The target is a bacterial DUF433 domain-containing protein.

Target sequence: MAILDWSQCPAVESVPGRLGGAWVFRNTRMPVSAVFENLEAGASIEEIIEQFDITREQINAVLEFAARSLDPAHATKSSVDAHSV

Starting antibody Fv, with heavy (H:) and light (L:) chains each numbered sequentially: VH: DVQLQESGPSLVKPSQTLSLTCSVTGDSIGEDYWSWIRKFPGNRLEYMGYVKYDETIPYNPSLKSRISITRDTSKNQYYLDLNSVTTEDTATYYCANSGARYWGQGTLVTVSA VL: DIVLTQSPATLSVTPGNSVSLSCRASQSVSYNPHWYQQKSHESPRLLIKAIFILLSGIPSRFSGSGSGTDFTLSINSVETEDFGMYFCQQQFGRRRTFGGGTKLEIK

Predicted starting complex, target first:
């Protein structure tokens, strides 16, 4: 199972002692996971911006980062590791 | 300094359409979205829906066929039309901005014969 | 439907004491709920967004906490202006619902 390395996303941070070290949008306490969970549940981007006090640019940054993690270079690493026994 | 004010009739007969206006000052309603919320007797609150551009987005399936939320950006107003009302639609109606930070004062609408 | 259950229904308190109001969701609601105050003959007022974001102009004696399905509004050293109704509200996805409310009243 591939784990996305959020330390490579400049829009987010993990701070020890804040929300158990969860990945949050930089300079906020708002977890990145909240964006993905609410999109999956059917919220619009506008509703998420209003609800969580984050910007469209912040949401786009994490979506772009996630999309790039599916590049062939990342896929070849995860596929080989997942089949090794 | 954003202010919202509801206006419209305080009494509506069953089967008629309840029509309310929200007048907004201190901000443009252009690209934001704007909500109607109501409070029933017994202190129950319900989000009715909002308007985004010219599309009504209801939150409640029971309202979907009866509700229309529209806007007029030239007047900086948005509107609620609730069709085929019954006594169960008696409530205090509020308009609010998308973040629910700004609310109107509320207007009591009674539905009775 | 996501049901929010608030308890207690009524909470009597002497000013100066601290209280906690409970809101429980029927399923996980992903960094909801939001908290509103409504005093008699007034419009609801948003106090807290997304569990713990205190809005500008709201006194620091108010705070929010919780996770999963269990959420709490805390008022440290209740003042006489704090009496009224408190509602939790969730908007996970497009499903916006309110809890039934807790009445905070003077003991």
């Amino acid at each position: 199972m591939a784990i996305l390395d959020w330390s490579q996303c400049p829009a987010v941070e993990s701070v020890p002692g804040r929300l158990g070290g969860a990945w949050v949008f930089r300079n906020t306490r708002m977890p990145v996971s909240a964006v993905f969970e609410n999109l999956e549940a059917g919220a619009s981007i506008e509703e998420i911006i209003e609800q969580f006090d984050i910007t469209r640019e912040q949401i786009n940054a994490v979506l772009e980062f996630a999309a790039r993690s599916l590049d062939p270079a990342h896929a070849t690493k995860s596929s080989v590791d997942a089949h090794s026994v | 300094d954003v202010q919202l004010q509801e206006s419209g009739p305080s009494l509506v007969k069953p089967s008629q359409t309840l029509s309310l206006t929200c007048s907004v000052t201190g901000d443009s309603i252009g690209e934001d979205y704007w909500s109607w919320i109501r409070k029933f007797p017994g202190n129950r609150l319900e989000y009715m829906g909002y308007v985004k551009y010219d599309e009504t987005i209801p939150y409640n399936p029971s309202l979907k066929s009866r509700i229309s939320i529209t806007r007029d950006t030239s007047k900086n107003q948005y509107y609620l039309d609730l069709n085929s009302v019954t006594t169960e639609d008696t409530a205090t109606y509020y308009c609010a901005n998308s973040g629910a930070r700004y609310w109107g004062q509320g207007t009591l609408v009674t539905v009775s014969a | 439907d996501i049901v929010l259950t608030q308890s207690p229904a009524t909470l009597s308190v002497t000013p100066g004491n601290s209280v906690s109001l409970s809101c429980r969701a029927s399923q996980s609601v992903s960094y909801n709920p939001h908290w509103y105050q409504q005093k008699s003959h007034e419009s609801p007022r948003l106090l807290i967004k997304a569990i713990f974001i205190l809005l500008s102009g709201i006194p620091s004696r108010f705070s929010g906490s919780g996770s999963g399905t269990d959420f709490t509004l805390s008022i440290n050293s209740v003042e006489t202006e704090d009496f009224g109704m408190y509602f939790c509200q969730q908007q996970f996805g497009r499903r916006r619902t309110f809890g039934g409310g807790t009445k905070l009243e003077i003991k």

All structures and binding effects described here are predicted by computation rather than measured in the laboratory.

If L:F92->T/L:R96->H is made, binding is predicted to be far poorer than for the starting design, which serves as the baseline. In CDR-L3, L:F92 packs against E37, N38 and A41 (residues without a prefix belong to the target), while L:R96 forms a salt bridge with E50. Threonine offers much less surface than phenylalanine, and histidine is shorter than arginine and usually uncharged. Either change could matter, but the candidate has no reliable pose from which to judge.

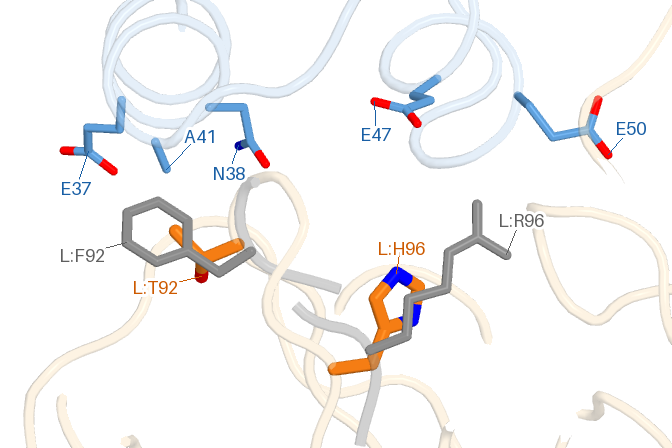
L:F92->T/L:R96->H near E37, N38, A41, E47 and E50, with old side chains in gray, new ones in orange and target residues in blue. In every panel, a dashed line is a polar contact in that particular model; a bond that most other predictions lack is treated as absent in the text.

Consider H:I57->T, which is expected to leave binding much as it is. Neither isoleucine nor threonine makes lasting contact with the target from this CDR-H2 position, so the added polarity probably has nothing to act on. The baseline stands.

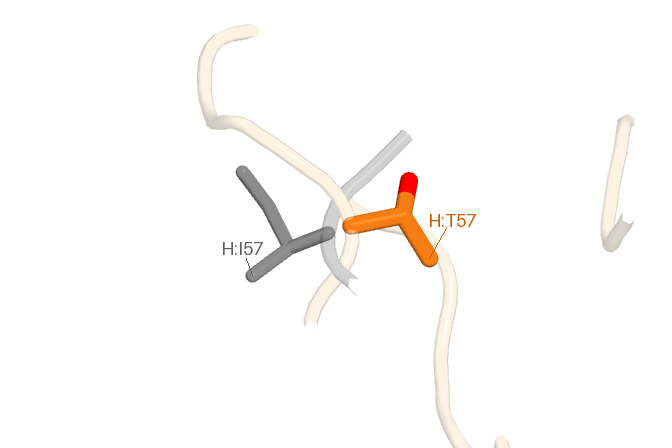
H:I57->T, with no target residue near enough to be drawn.

Following H:Y50->W/H:S98->N, the modelled complex shows essentially unchanged binding. H:Y50 in CDR-H2 hydrogen-bonds to E47, and H:S98 in CDR-H3 only grazes E50; neither replacement keeps a steady contact. The tyrosine's bond therefore appears dispensable, though the pair brings no benefit and is not kept.

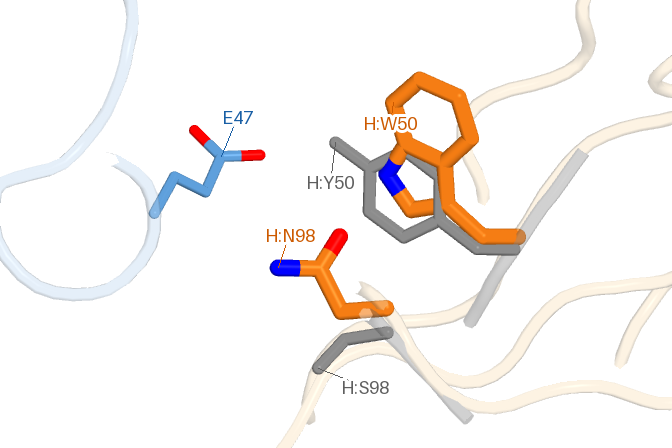
H:Y50->W/H:S98->N beside E47, with the old binder superposed on the new pose.

The prediction for L:R94->S is a neutral change. This CDR-L3 arginine merely brushes A41 and G42, and serine sits just as loosely by G42, A43 and E47. Elsewhere, L:N32 gains a hydrogen bond to N38, without an evident net gain. The arginine seems to contribute little in this setting, and it stays in the baseline.

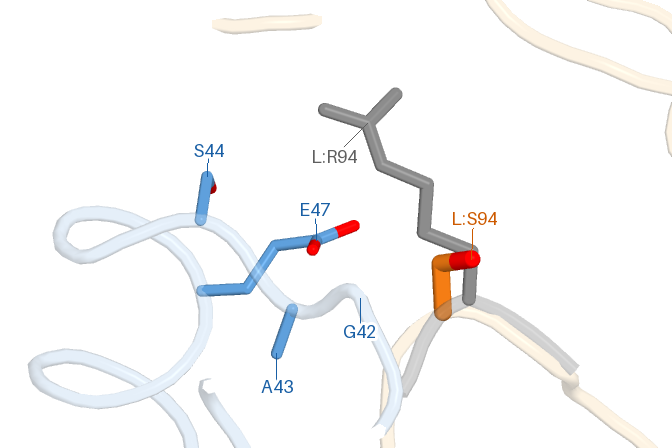
L:R94->S with G42, A43, S44 and E47.

If L:N32->A/L:Q91->S is made, binding is likely to be comparable. In CDR-L1, alanine gives up the hydrogen bond from L:N32 to Q51 and packs on target F52 instead. In CDR-L3, serine loses the bond from L:Q91 to E50, but bonds to Q51 and still packs against it. L:K49 also comes to rest on Q51, while L:S30 loses its bond to N38. The serine may compensate for the missing asparagine by keeping a polar partner on Q51. Neither mutation is retained.

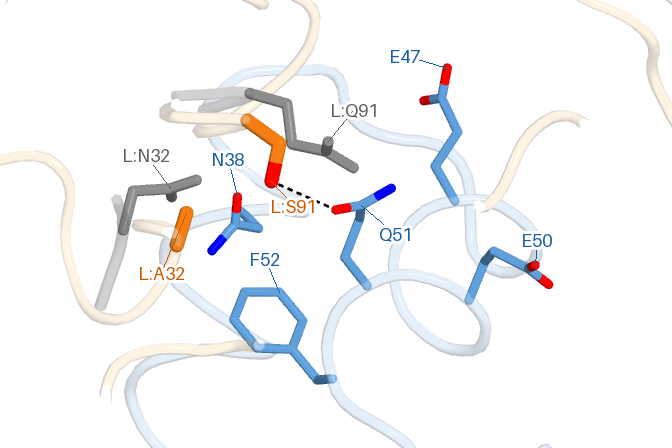
L:N32->A/L:Q91->S among N38, E47, E50, Q51 and F52 of the target.

Consider H:G99->A, which leaves predicted binding about level. The added methyl group in CDR-H3 turns a glancing contact with E50 into packing, and L:N32 again picks up N38. A small nonpolar patch presumably offers little to a charged glutamate, and the baseline keeps its glycine.

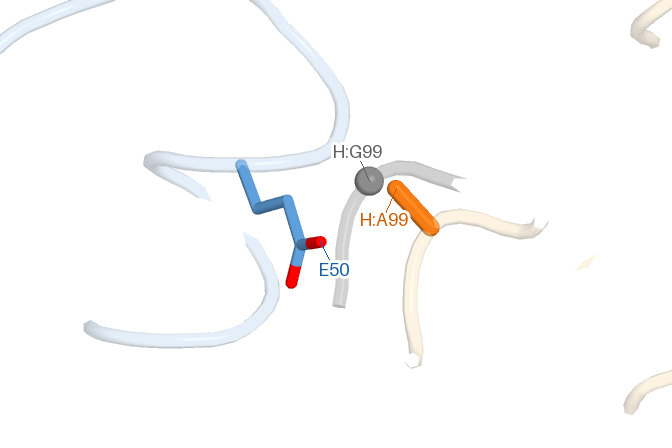
H:G99->A next to E50.

Following L:Y31->F/L:F52->S, the complex shows impaired binding in the prediction. In the baseline, L:Y31 of CDR-L1 lies against P31 and A34, and L:F52 of CDR-L2 against L19 and R29. The candidate removes a hydroxyl from the first and the entire ring from the second, and cannot be placed confidently on the target. Lost nonpolar packing is a plausible cause, although the two mutations cannot be separated.

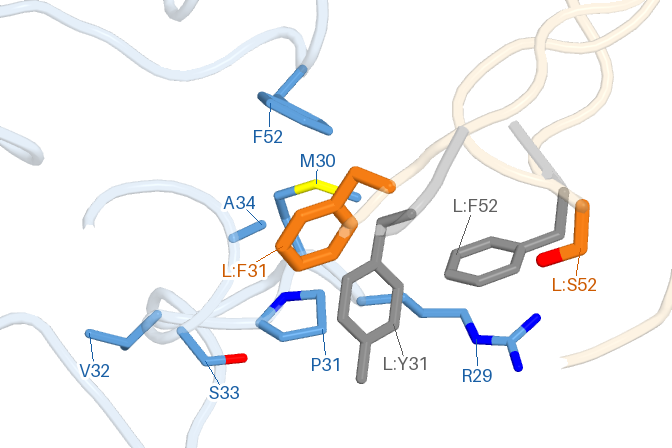
L:Y31->F/L:F52->S superposed on the earlier design's pose, with target residues R29 to A34 and F52.

The computed result for L:Y31->K/L:F52->L is a large setback. Both rings are now gone: leucine remains hydrophobic but is smaller, and lysine brings a charge to the position that packed on proline and alanine. Again no dependable pose emerges. Together with the previous candidate, this suggests that the surface around L19, R29, P31 and A34 suits aromatic side chains, and both are left in place.

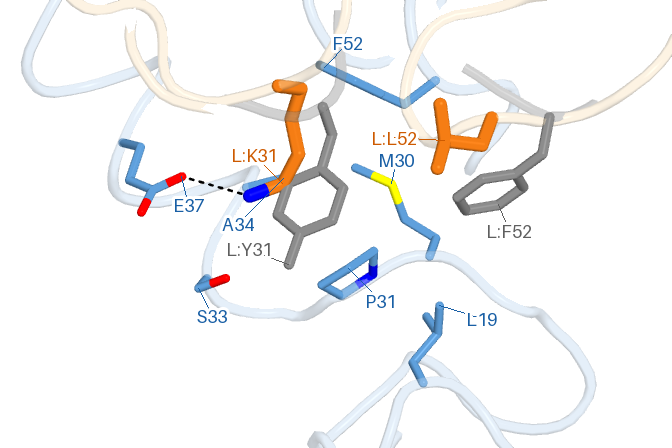
L:Y31->K/L:F52->L with target residues L19, M30, P31, S33, A34, E37 and F52.

If H:Y33->R is made, binding is expected to be better. The CDR-H1 tyrosine packs on E46 and E47 without offsetting their charge, whereas arginine still packs on E47 and forms a salt bridge with E50. H:S98 also gains a hydrogen bond to E50, and L:N32 takes over from L:S30 in bonding to N38. Matching this acidic patch with a positive charge probably outweighs the new proximity of negatively charged H:D32 to E50. The candidate becomes the baseline.

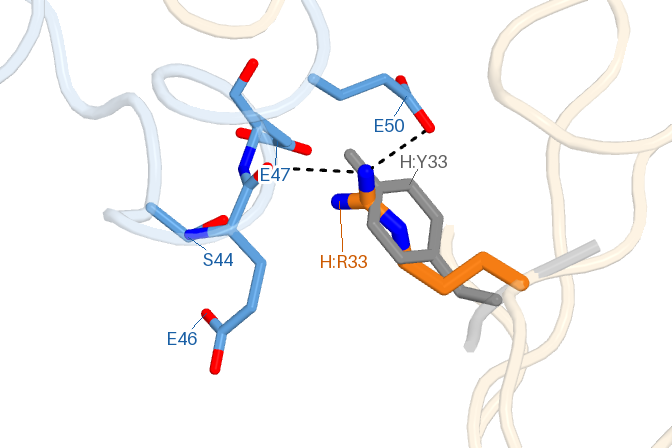
H:Y33->R facing S44, E46, E47 and E50.

Consider L:I51->V/L:G93->R, which is predicted to improve binding. Position L:51 in CDR-L2 has no steady target contact with either side chain. In CDR-L3, L:G93 only skims N38, A41, A43 and E47, while arginine packs on A41 and reaches E40 to form a salt bridge. L:Q91 gains a hydrogen bond to Q51 as L:H34 loses its packing there. The contacts point to the arginine, though it is not tested alone, and both mutations are carried forward.

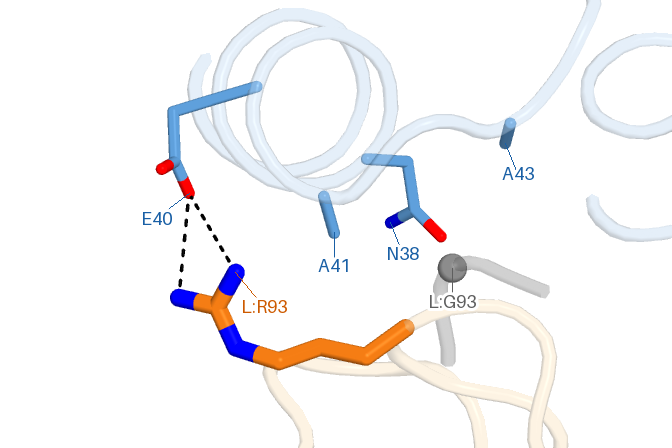
L:G93->R with N38, E40, A41 and A43.

Following L:F92->L, the modelled complex shows weaker binding. Leucine keeps the packing on N38 and A41 but no longer covers E37. Hydrophobicity alone thus seems insufficient, and the breadth of the ring may be what spans this stretch of helix. That reading also fits the earlier candidate carrying threonine here. Phenylalanine remains.

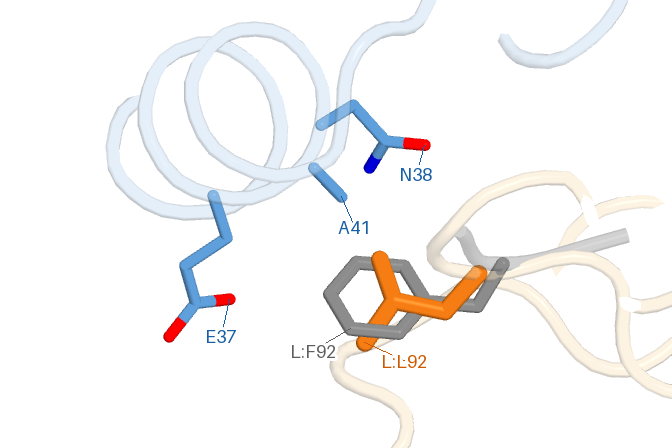
L:F92->L against E37, N38 and A41.

For H:Y50->G/H:G99->S, the calculation indicates a neutral change. Glycine removes the hydrogen bond from H:Y50 to E47. The backbone of H:G99, which by now bonds to E50, gives way to a serine that hardly meets it. The contacts do not explain why these losses cost so little, but H:Y50 again looks nonessential. The baseline is unchanged.

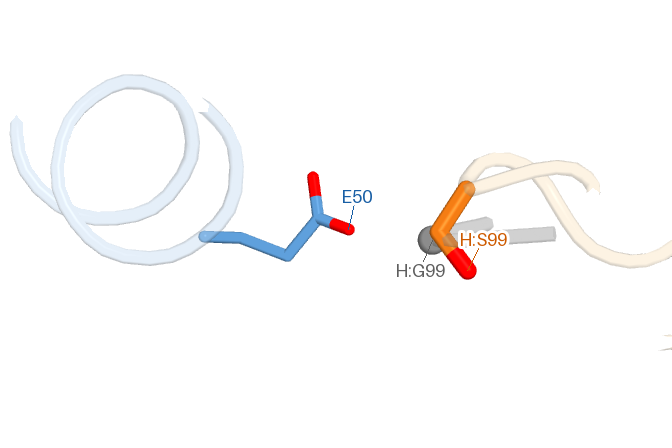
H:G99->S beside E50.

If L:R96->Y is made, binding is likely to be better. In the current baseline, L:R96 has lost its original salt bridge and makes only marginal contact with E50; tyrosine is similarly marginal at E47. The clearer changes lie elsewhere, as H:R33 gains a salt bridge with E47 and L:R94 stops packing on G42. The benefit may be indirect, with the removal of a redundant positive charge letting H:R33 engage the glutamates more fully. This candidate is the new baseline.

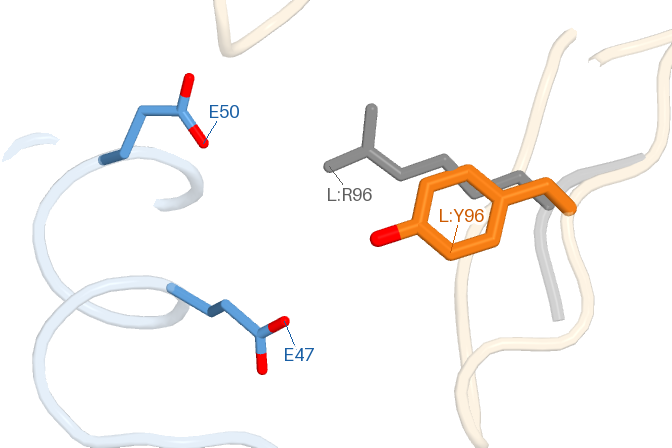
L:R96->Y near E47 and E50.

Consider L:N32->A, which is predicted to worsen binding sharply. The asparagine now hydrogen-bonds to N38 and Q51 and packs on the latter, whereas alanine scarcely reaches Q51. L:K49 also loses its packing on Q51, and L:R94 its bond to the G42 backbone. The same mutation was tolerated earlier, but it was then paired with L:Q91->S, in a baseline where L:N32 did not bond to N38. Its cost evidently depends on context, and the asparagine is kept.

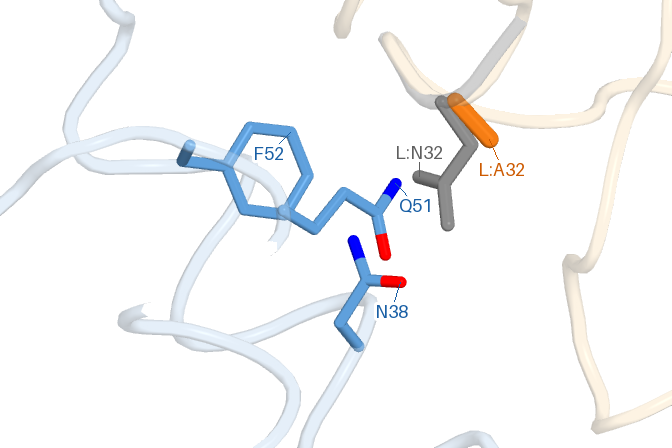
L:N32->A with N38, Q51 and F52 of the target.

Following L:N32->S, predicted binding is impaired, though less than with alanine. Serine is polar, yet it too makes only a faint contact with Q51, and L:Q91 loses its own bond to that residue. A short hydroxyl probably cannot replace an amide that links N38 and Q51, so the baseline holds.

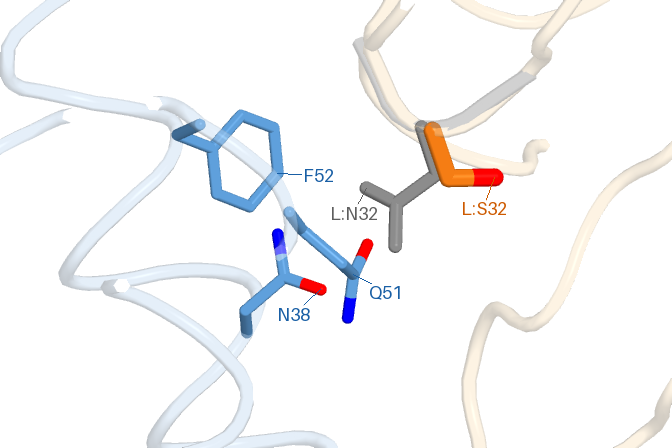
L:N32->S with N38, Q51 and F52 of the target.

The modelled outcome of L:V29->L/L:N32->A is a severe setback. L:V29 in CDR-L1 has no lasting target contact, and the candidate yields no trustworthy pose. Losing the asparagine's bonds to N38 and Q51 could account for the result, since alanine alone is already very costly; the leucine provides no apparent rescue.

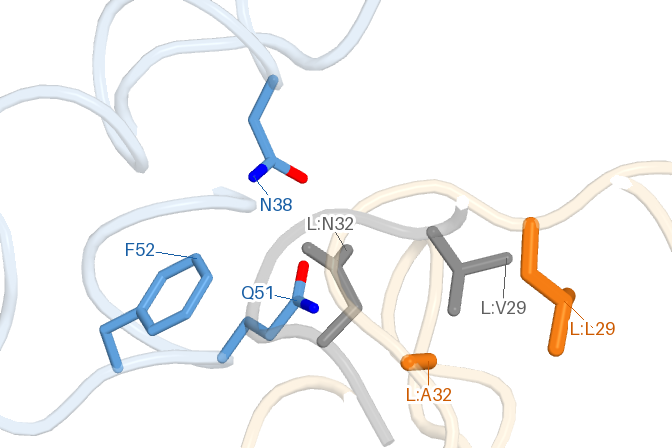
L:V29->L/L:N32->A with N38, Q51 and F52 of the target.

The best design overall carries H:Y33->R/L:I51->V/L:G93->R/L:R96->Y. It is predicted to bind far better than the starting design, with moderate confidence in the modelled interface.

Final sequence: VH: DVQLQESGPSLVKPSQTLSLTCSVTGDSIGEDRWSWIRKFPGNRLEYMGYVKYDETIPYNPSLKSRISITRDTSKNQYYLDLNSVTTEDTATYYCANSGARYWGQGTLVTVSA VL: DIVLTQSPATLSVTPGNSVSLSCRASQSVSYNPHWYQQKSHESPRLLIKAVFILLSGIPSRFSGSGSGTDFTLSINSVETEDFGMYFCQQQFRRRYTFGGGTKLEIK

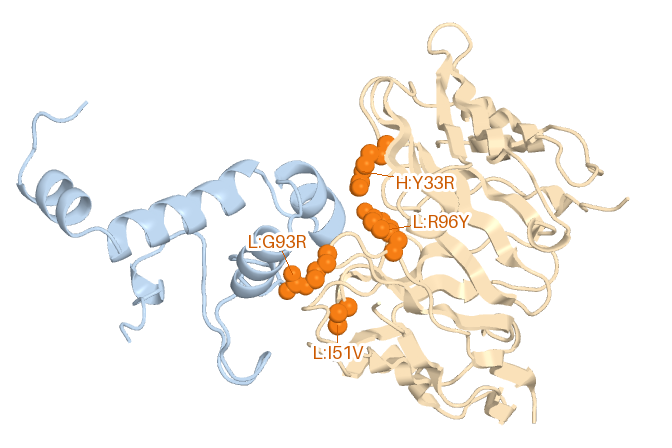
The whole final complex, with the target in pale blue, the binder in pale orange and side chains that differ from the start as orange spheres.

For this target, the predictions favor long, positively charged side chains placed where they reach its acidic residues: H:R33 at E47 and E50, and probably L:R93 at E40. In the final model, L:R94 also pairs with E47 and the framework residue L:K49 with D53. Charge needs a partner, however, and once H:R33 is present, tyrosine is preferred to arginine at L:96. The polar residues N38 and Q51 are best served by the amide of L:N32, supported by L:Q91. Aromatic packing is favored from L:F92 on E37, N38 and A41, and, on evidence from paired mutations only, from L:Y31 on P31 and A34 and L:F52 on L19 and R29. The changes tried at H:50, H:57 and H:99 make little predicted difference. Those to avoid are shortening L:N32 once it links N38 and Q51, shrinking L:F92, and altering L:Y31 and L:F52 together.